# Mutating a minibinder against a bacterial YkgJ family protein

The target was a YkgJ family cysteine cluster protein from bacteria.

Target sequence: MTKRNPCLTCGACCAHYLVTFYWAEGSDAGGQVPVELTVDIDHSRRAMRGTTDKSCTRCVALDGIVGFAVRCSIFGYRPSLCGEFPASWADGQQHELCDRARLAKGLEPLTPDAWDDEPTNTPELPLAA

Starting binder sequence: SKQFKRDLKEFKKEFKKLFKKYGKKFDKKSKKDMRKLHRLMKRKVKKSKEMRRLVRRMEREQGPRFFPYILNKLMVKHLGLDVRMEPRN

The predicted pose of the binder on its target:
Amino acid sequence: MTKRNPCLTCGACCAHYLVTFYWAEGSDAGGQVPVELTVDIDHSRRAMRGTTDKSCTRCVALDGIVGFAVRCSIFGYRPSLCGEFPASWADGQQHELCDRARLAKGLEPLTPDAWDDEPTNTPELPLAA
Amino acid sequence: SKQFKRDLKEFKKEFKKLFKKYGKKFDKKSKKDMRKLHRLMKRKVKKSKEMRRLVRRMEREQGPRFFPYILNKLMVKHLGLDVRMEPRN
């Protein structure tokens, strides 16, 4: 059984929302976020490039096709808020911002079963049945 | 753990004292000043034996990157910054 993560076939929030974080998370300050993928937006905050464009919002680190297959090109070095963003039903609760982003991309909101383990290479009918 | 929660509470208390002492000396609208304040606060935490002890204990539970994480979170809190993934309507 492989643990299913529906965010790997989603990417909606990374292509819908403004992603802001404290400047010191940047690599030039000893943080993890590659500073070249960011923009300064004021005296203390940075945003991920691509998320500040209202007409075509998409995080520069989002690789792939929203709704089909995506990955964050800097997953291990993301701004901390990206790992703190609650996906619906990951913690057993619905989360409106996750649902809103999916709807904006023509996807249905996640359901609790989206996180269920996935059988590995198992035929439709079990062999023992 | 209970110990981690106690350590975090004491660290936040000590950090608040430092921020009250030094934070008002800096112009919150100046990028240069805000970066100076961050570096000053980092230095003051590292020079405090009590705060270093708390950090060392918390990092044993939370991992070696906990100090930069909590420093950034507390700076965000005390500066009143809005950092999140959010609608831009």
């Amino acid at each position: 059984m492989t643990k299913r993560n529906p965010c790997l076939t989603c990417g909606a929030c990374c292509a819908h929302y403004l992603v802001t974080f404290y400047w010191a998370e940047g690599s030039d300050a000893g943080g993890q976020v590659p500073v070249e993928l960011t923009v300064d937006i004021d005296h203390s905050r940075r945003a991920m490039r691509g998320t500040t464009d209202k007409s075509c919002t998409r995080c520069v680190a989002l690789d792939g096709i929203v709704g089909f297959a995506v990955r964050c090109s800097i997953f291990g070095y993301r701004p901390s808020l990206c790992g703190e963003f609650p996906a619906s039903w990951a913690d057993g609760q619905q989360h409106e911002l996750c649902d809103r982003a999916r709807l904006a991309k023509g996807l249905e909101p996640l359901t609790p079963d989206a996180w269920d383990d996935e059988p590995t290479n198992t035929p439709e009918l079990p062999l023992a049945a | 753990s209970k110990q981690f929660k106690r350590d975090l509470k004491e660290f936040k208390k000590e950090f608040k004292k430092l921020f009250k002492k030094y934070g008002k000396k800096f112009d919150k609208k100046s990028k240069k000043d805000m970066r100076k304040l961050h570096r000053l606060m980092k230095r003051k935490v590292k020079k405090s034996k009590e705060m270093r002890r708390l950090v060392r204990r918390m990092e044993r539970e939370q991992g070696p990157r906990f100090f930069p994480y909590i420093l950034n979170k507390l700076m965000v809190k005390h500066l009143g910054l809005d950092v999140r993934m959010e609608p831009r309507n």

All structures and mutation effects described here were inferred by computation rather than measured.

## S30T

The S30T variant was predicted to bind on par with the template, at this point the starting binder. In this binder loop, serine and threonine both only grazed target H43, so the added methyl group apparently had little to engage. The mutation was not kept.

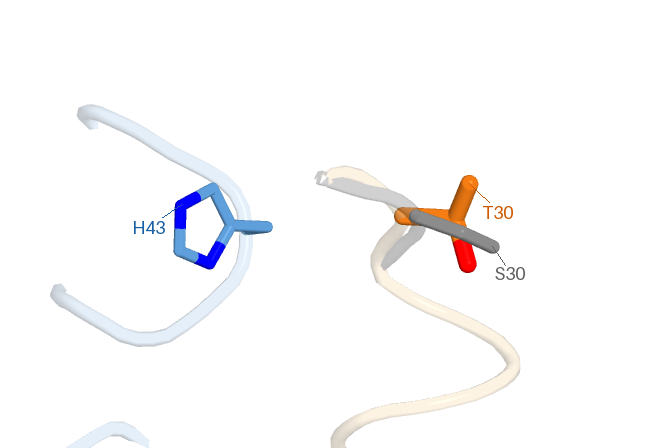
S30T beside target H43, with the old side chain in gray, the new one in orange and the target in blue. Only one of the repeated predictions is pictured each time, with dashes for its possible hydrogen bonds; the discussion ignores those that don't recur across predictions.

## L81G and R84K

As for L81G with R84K, the binder ended up binding far worse in the prediction, and both were discarded. Binder L81, a loop residue, had rested against target Y22 and S44, whereas glycine only brushed target R45. In the binder's strand, K84 preserved the backbone hydrogen bonds to target T20. Losing the leucine's hydrophobic bulk seemed the likelier cause, although the pair did not isolate it.

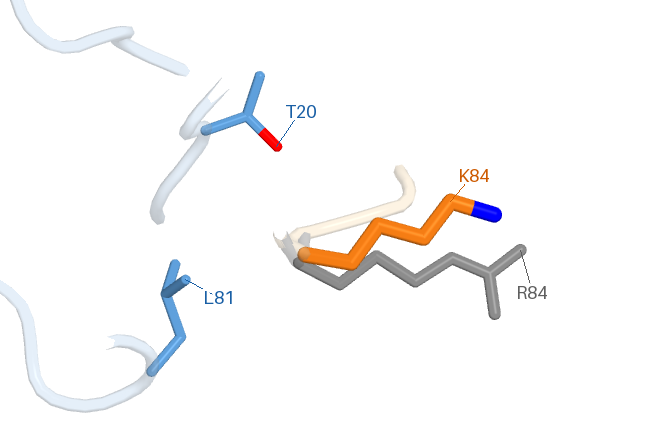
R84K with target T20 and L81.

## K28R

K28R left the modelled binder about as potent as the template and was not adopted. This loop position hydrogen-bonded to target H43 through its backbone, which arginine could do as well as lysine.

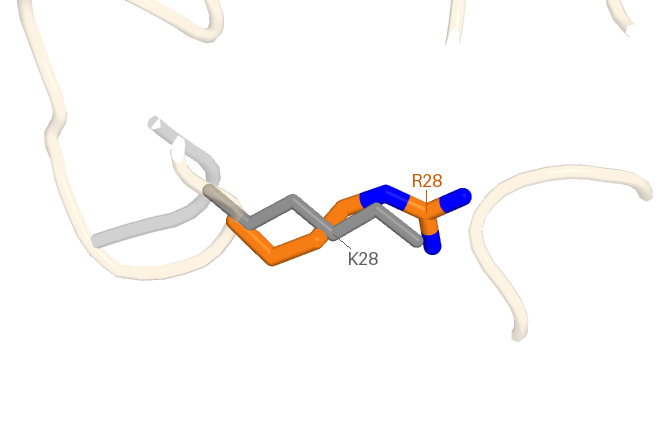
K28R, with no target residue close enough to be drawn.

## E86N and P87Q

The variant carrying E86N and P87Q was expected to bind more strongly than the template. Strand position 86 kept its backbone pairing with target L18 while shedding a negative charge. In the following loop, P87 had lain against target Y17 and L97. Glutamine stayed on Y17, gave up L97 and formed a hydrogen bond to target R100, something proline's side chain cannot do.

That bond was a plausible source of the gain, but neither mutation was tested alone. Both were carried forward in the new template.

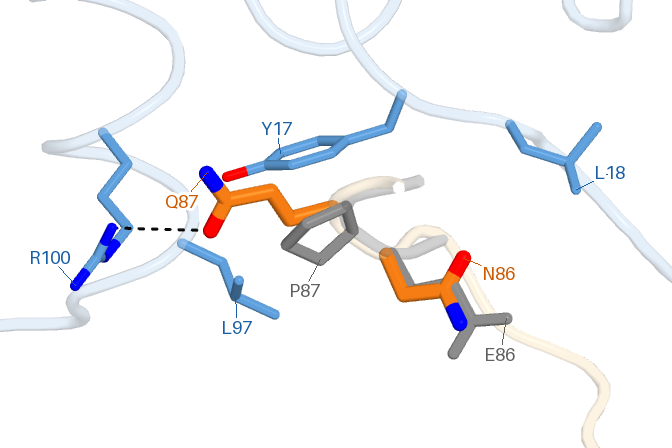
P87Q and E86N with target Y17, L18, L97 and R100.

## K29Q and L81R

With K29Q and L81R, the binder came out with far weaker predicted binding, and the template stood. Loop position 29 remained at the fringe of target H43. Binder R81, however, lost the leucine's contacts with target Y22 and S44 and found no stable replacement. A long, charged side chain appeared to be a poor substitute for leucine here, though a contribution from K29Q could not be excluded.

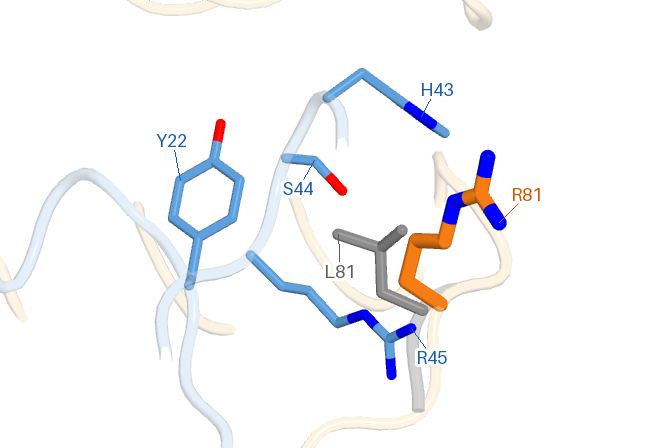
L81R with target Y22, H43, S44 and R45.

## R35N

R35N made little difference to the binder's computed potency and was not retained. In the binder's second helix, R35 had leaned on target W23 and formed a salt bridge with target D40, but it also sat near the positively charged target R46. Asparagine kept only the W23 contact. The lost attraction and the relieved repulsion may have roughly cancelled.

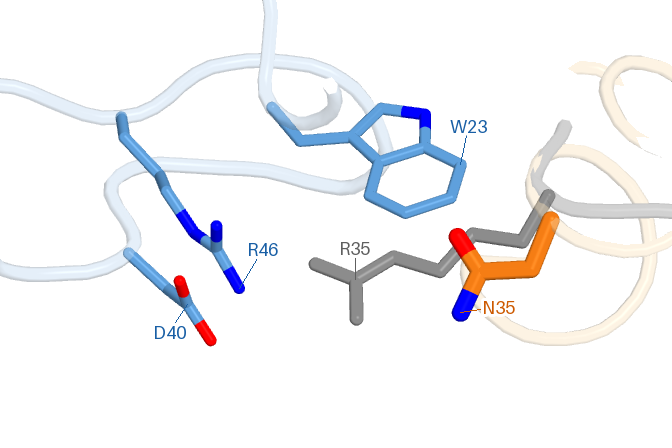
R35N with target W23, D40 and R46.

## R35W and K73V

The R35W and K73V variant was predicted to show weaker binding than the template and was set aside. Tryptophan touched target W23 and A29 but could not bridge to D40. In the binder's fourth helix, valine removed K73's salt bridge to target E84 and made no lasting contact. Binder M34 also came away from target H43.

Since R35N had given up the D40 bridge harmlessly, suspicion fell on the missing lysine or the bulky tryptophan, which this variant could not separate.

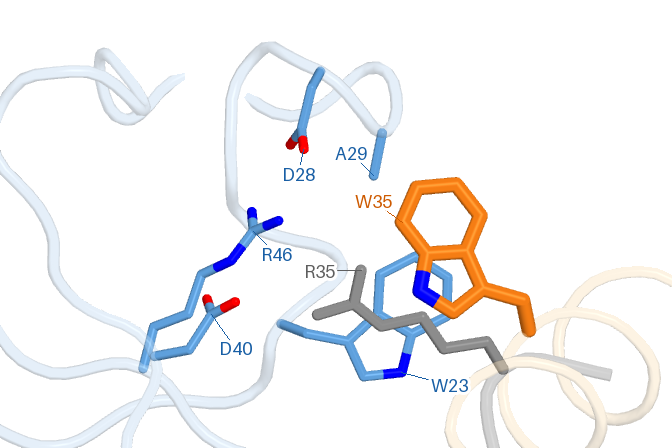
R35W with target W23, D28, A29, D40 and R46.

## K31R and H38S

As for K31R with H38S, both in the second helix, the modelled binder bound worse, and neither was kept. R31 preserved the salt bridge to target D40, reached target W23 and hydrogen-bonded to the backbone of target H43, but came close to the like-charged target R46. Binder H38 had hydrogen-bonded to target Y22 and nestled against Y22, W23 and A24. Serine, much shorter, held none of these contacts.

The neighbourhood also shifted: binder K28 and M34 lost target H43, and binder R35 lost D40, while binder K29 settled on H43 and binder L79 on Y22. Removing the histidine ring plausibly hurt, but so might the rearrangement.

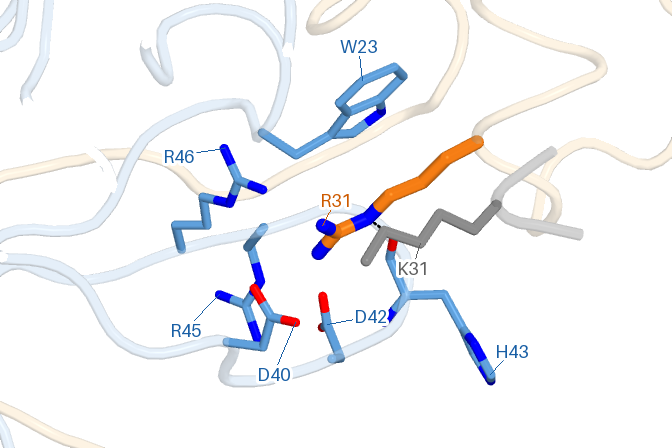
K31R with target W23, D40, D42, H43, R45 and R46, the old binder laid onto the new pose.

## K28R and V83T

Together, K28R and V83T gave a binder predicted to be roughly as potent as the template, which stayed unchanged. R28 again kept the backbone bond to target H43. In the loop before the binder's strand, V83 had sat against target T20, F21 and R45. Threonine, similarly branched but more polar, retained F21 and R45, which apparently sufficed.

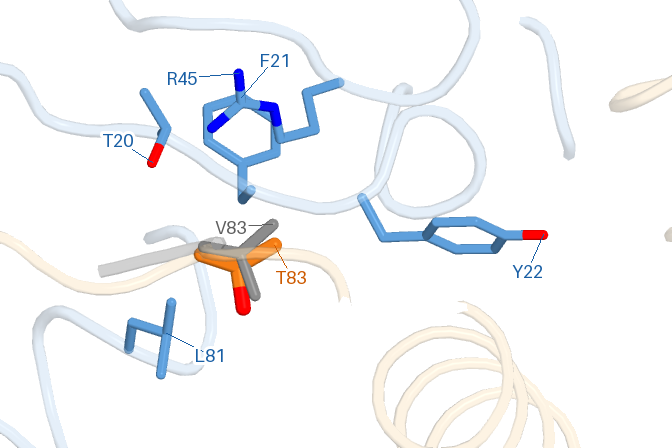
V83T with target T20, F21, Y22, R45 and L81.

## R39N

The R39N variant was expected to bind about as well as the template and was not taken further. R39, in the second helix, had only skimmed target W23, so little was lost when asparagine made no persistent contact.

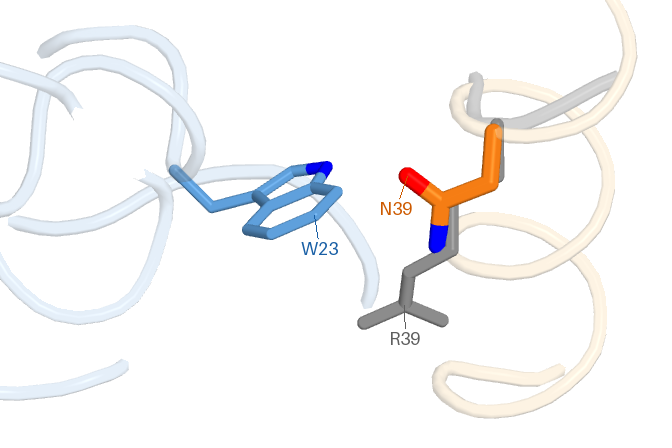
R39N near target W23.

## V83E and N86A

With V83E and N86A, computed binding ended up much as before, and neither was adopted. Glutamate stayed against target F21 and hydrogen-bonded to the backbone of target Y22, but it left T20 and R45 and approached the negatively charged target E25. Binder N72 gained a contact with target A24, so gains and losses may have balanced.

Alanine at binder position 86 maintained the pairing with target L18, suggesting that the backbone mattered more there than the asparagine side chain.

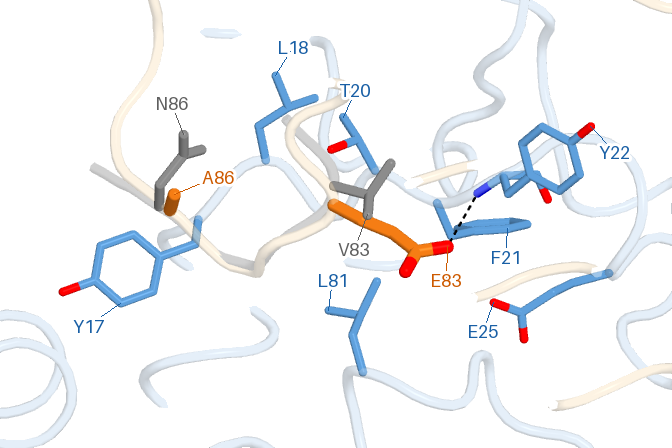
V83E and N86A with target Y17, L18, T20, F21, Y22, E25 and L81.

## K28R and R65Y

K28R with R65Y left predicted potency near the template's, and the pair was dropped. The backbone bond from position 28 to target H43 persisted. Binder loop residue R65 had lain along target Q32, hydrogen-bonding to it and to the backbone of target G30. Tyrosine made no stable contact, and binder Y69 lost its hydrogen bond to target E84. These polar interactions therefore seemed dispensable.

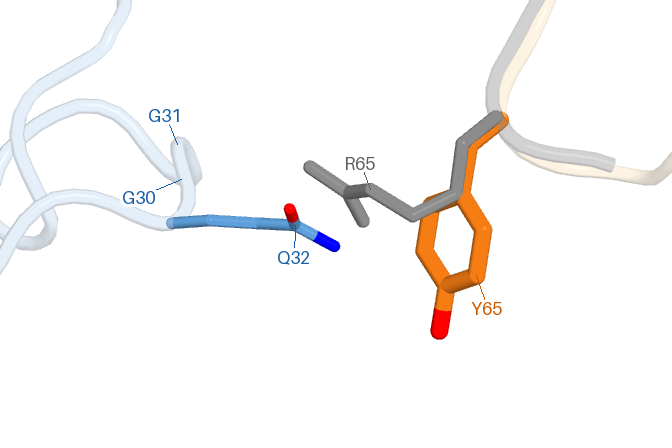
R65Y with target G30, G31 and Q32.

## L79F

The L79F variant was predicted to bind more weakly than the template and was rejected. L79, in the fourth helix, had lightly touched target Y22 and S44. Phenylalanine held neither contact, and binder R35 lost its salt bridge to target D40. The larger ring may have disturbed the local fit, but these small changes did not clearly explain the result.

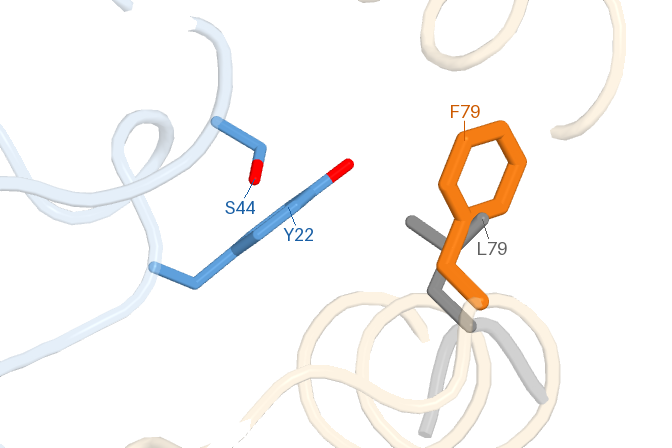
L79F with target Y22 and S44.

## N72I

As for N72I, the binder bound worse in the model, so asparagine stayed. This fourth-helix position remained against target Y22, and isoleucine added a contact with target A24. The contacts alone did not account for the decline. A branched, nonpolar side chain may have suited the spot less well than a small amide.

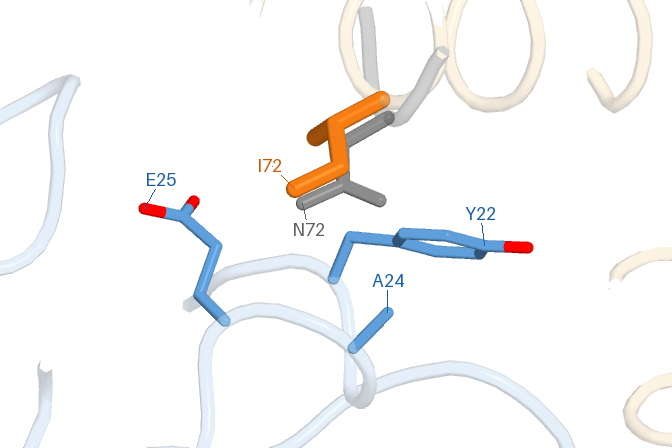
N72I with target Y22, A24 and E25.

## M34K and L81V

M34K with L81V rendered the binder far less potent in the prediction, and both were discarded. In the template, M34 in the second helix had rested on target H43, and binder L81 on target Y22 and S44. The variant could not be placed reliably on the target, so its contacts were unknown. Adding a charge at one hydrophobic contact and shortening the other could each have been responsible. Every variant that replaced binder L81 had fared very poorly, though always alongside a second mutation.

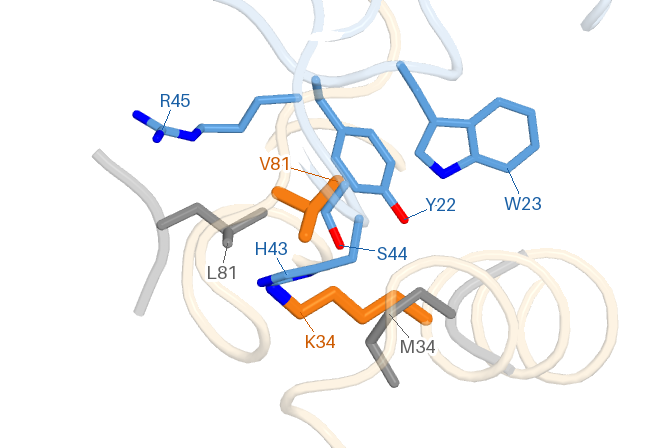
L81V and M34K with target Y22, W23, H43, S44 and R45, the variant laid onto the earlier design's pose.

## R84G

The R84G variant was expected to show stronger binding than the template, and it became the new template. Glycine kept the strand's backbone hydrogen bonds to target T20, and the arginine side chain had made no evident contact. The gain was thus not explained by contacts. Removing a long, charged side chain or freeing the backbone may have helped the strand settle.

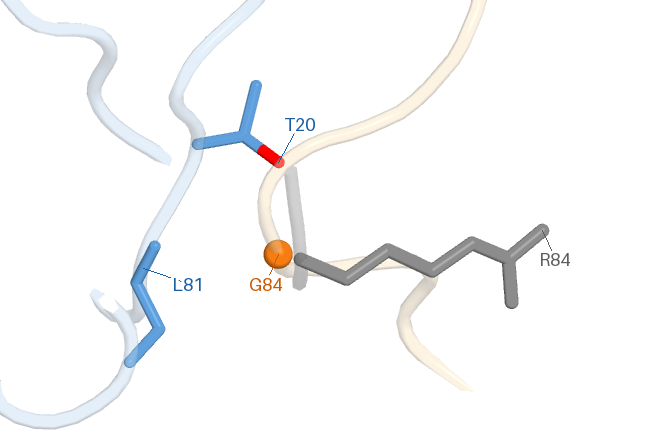
R84G with target T20 and L81.

## R65Q

With R65Q, predicted binding ended up about where it had been, and the template was retained. Binder R65 lay against target Q32, while the shorter, neutral glutamine scarcely reached it. As in the R65Y variant, this loop contact appeared to contribute little.

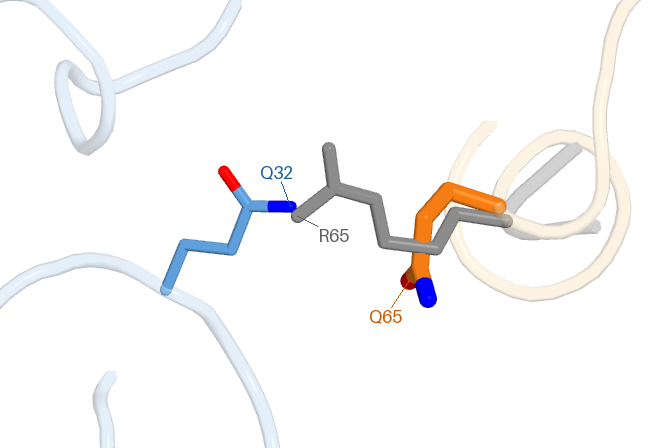
R65Q with target Q32.

## The final design and the target's preferences

The best design carried R84G, E86N and P87Q. It was predicted to bind far better than the starting binder, with a confidently modelled interface.

Final binder sequence: SKQFKRDLKEFKKEFKKLFKKYGKKFDKKSKKDMRKLHRLMKRKVKKSKEMRRLVRRMEREQGPRFFPYILNKLMVKHLGLDVGMNQRN

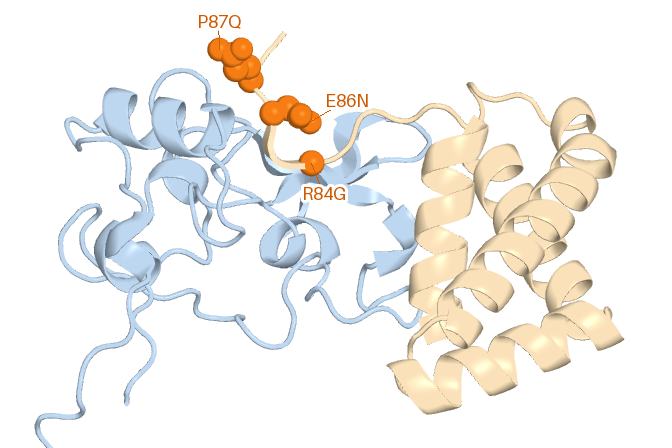
The final complex, with the target in pale blue, the binder in pale orange and the side chains that differ from the start as orange spheres.

The predictions favored a binder strand paired through its backbone with target L18 and T20. Glycine was preferred to arginine at binder position 84, and N86 with Q87 was favored as a pair, with the glutamine reaching target R100. Binder M85 sat among target C13, Y17, V19, L81, C82 and F85, and binder R88 engaged target L18, K54 and T57. Both looked like anchors, but neither was mutated.

Around target Y22, the predictions favored leucine at binder positions 79 and 81 and asparagine at 72, with binder M75 and V76 supplying further, untested hydrophobic contact. Paired mutations tentatively supported keeping binder H38 against target Y22 and W23, binder M34 against target H43, and the positive charge of binder K73 opposite target E84.

Binder positions 28, 30, 39, 65, 83 and 86 tolerated the substitutions described, as did position 35 with asparagine. The changes the predictions argued against were phenylalanine at binder position 79, isoleucine at 72 and, most strongly though only in paired mutations, shrinking or charging binder L81.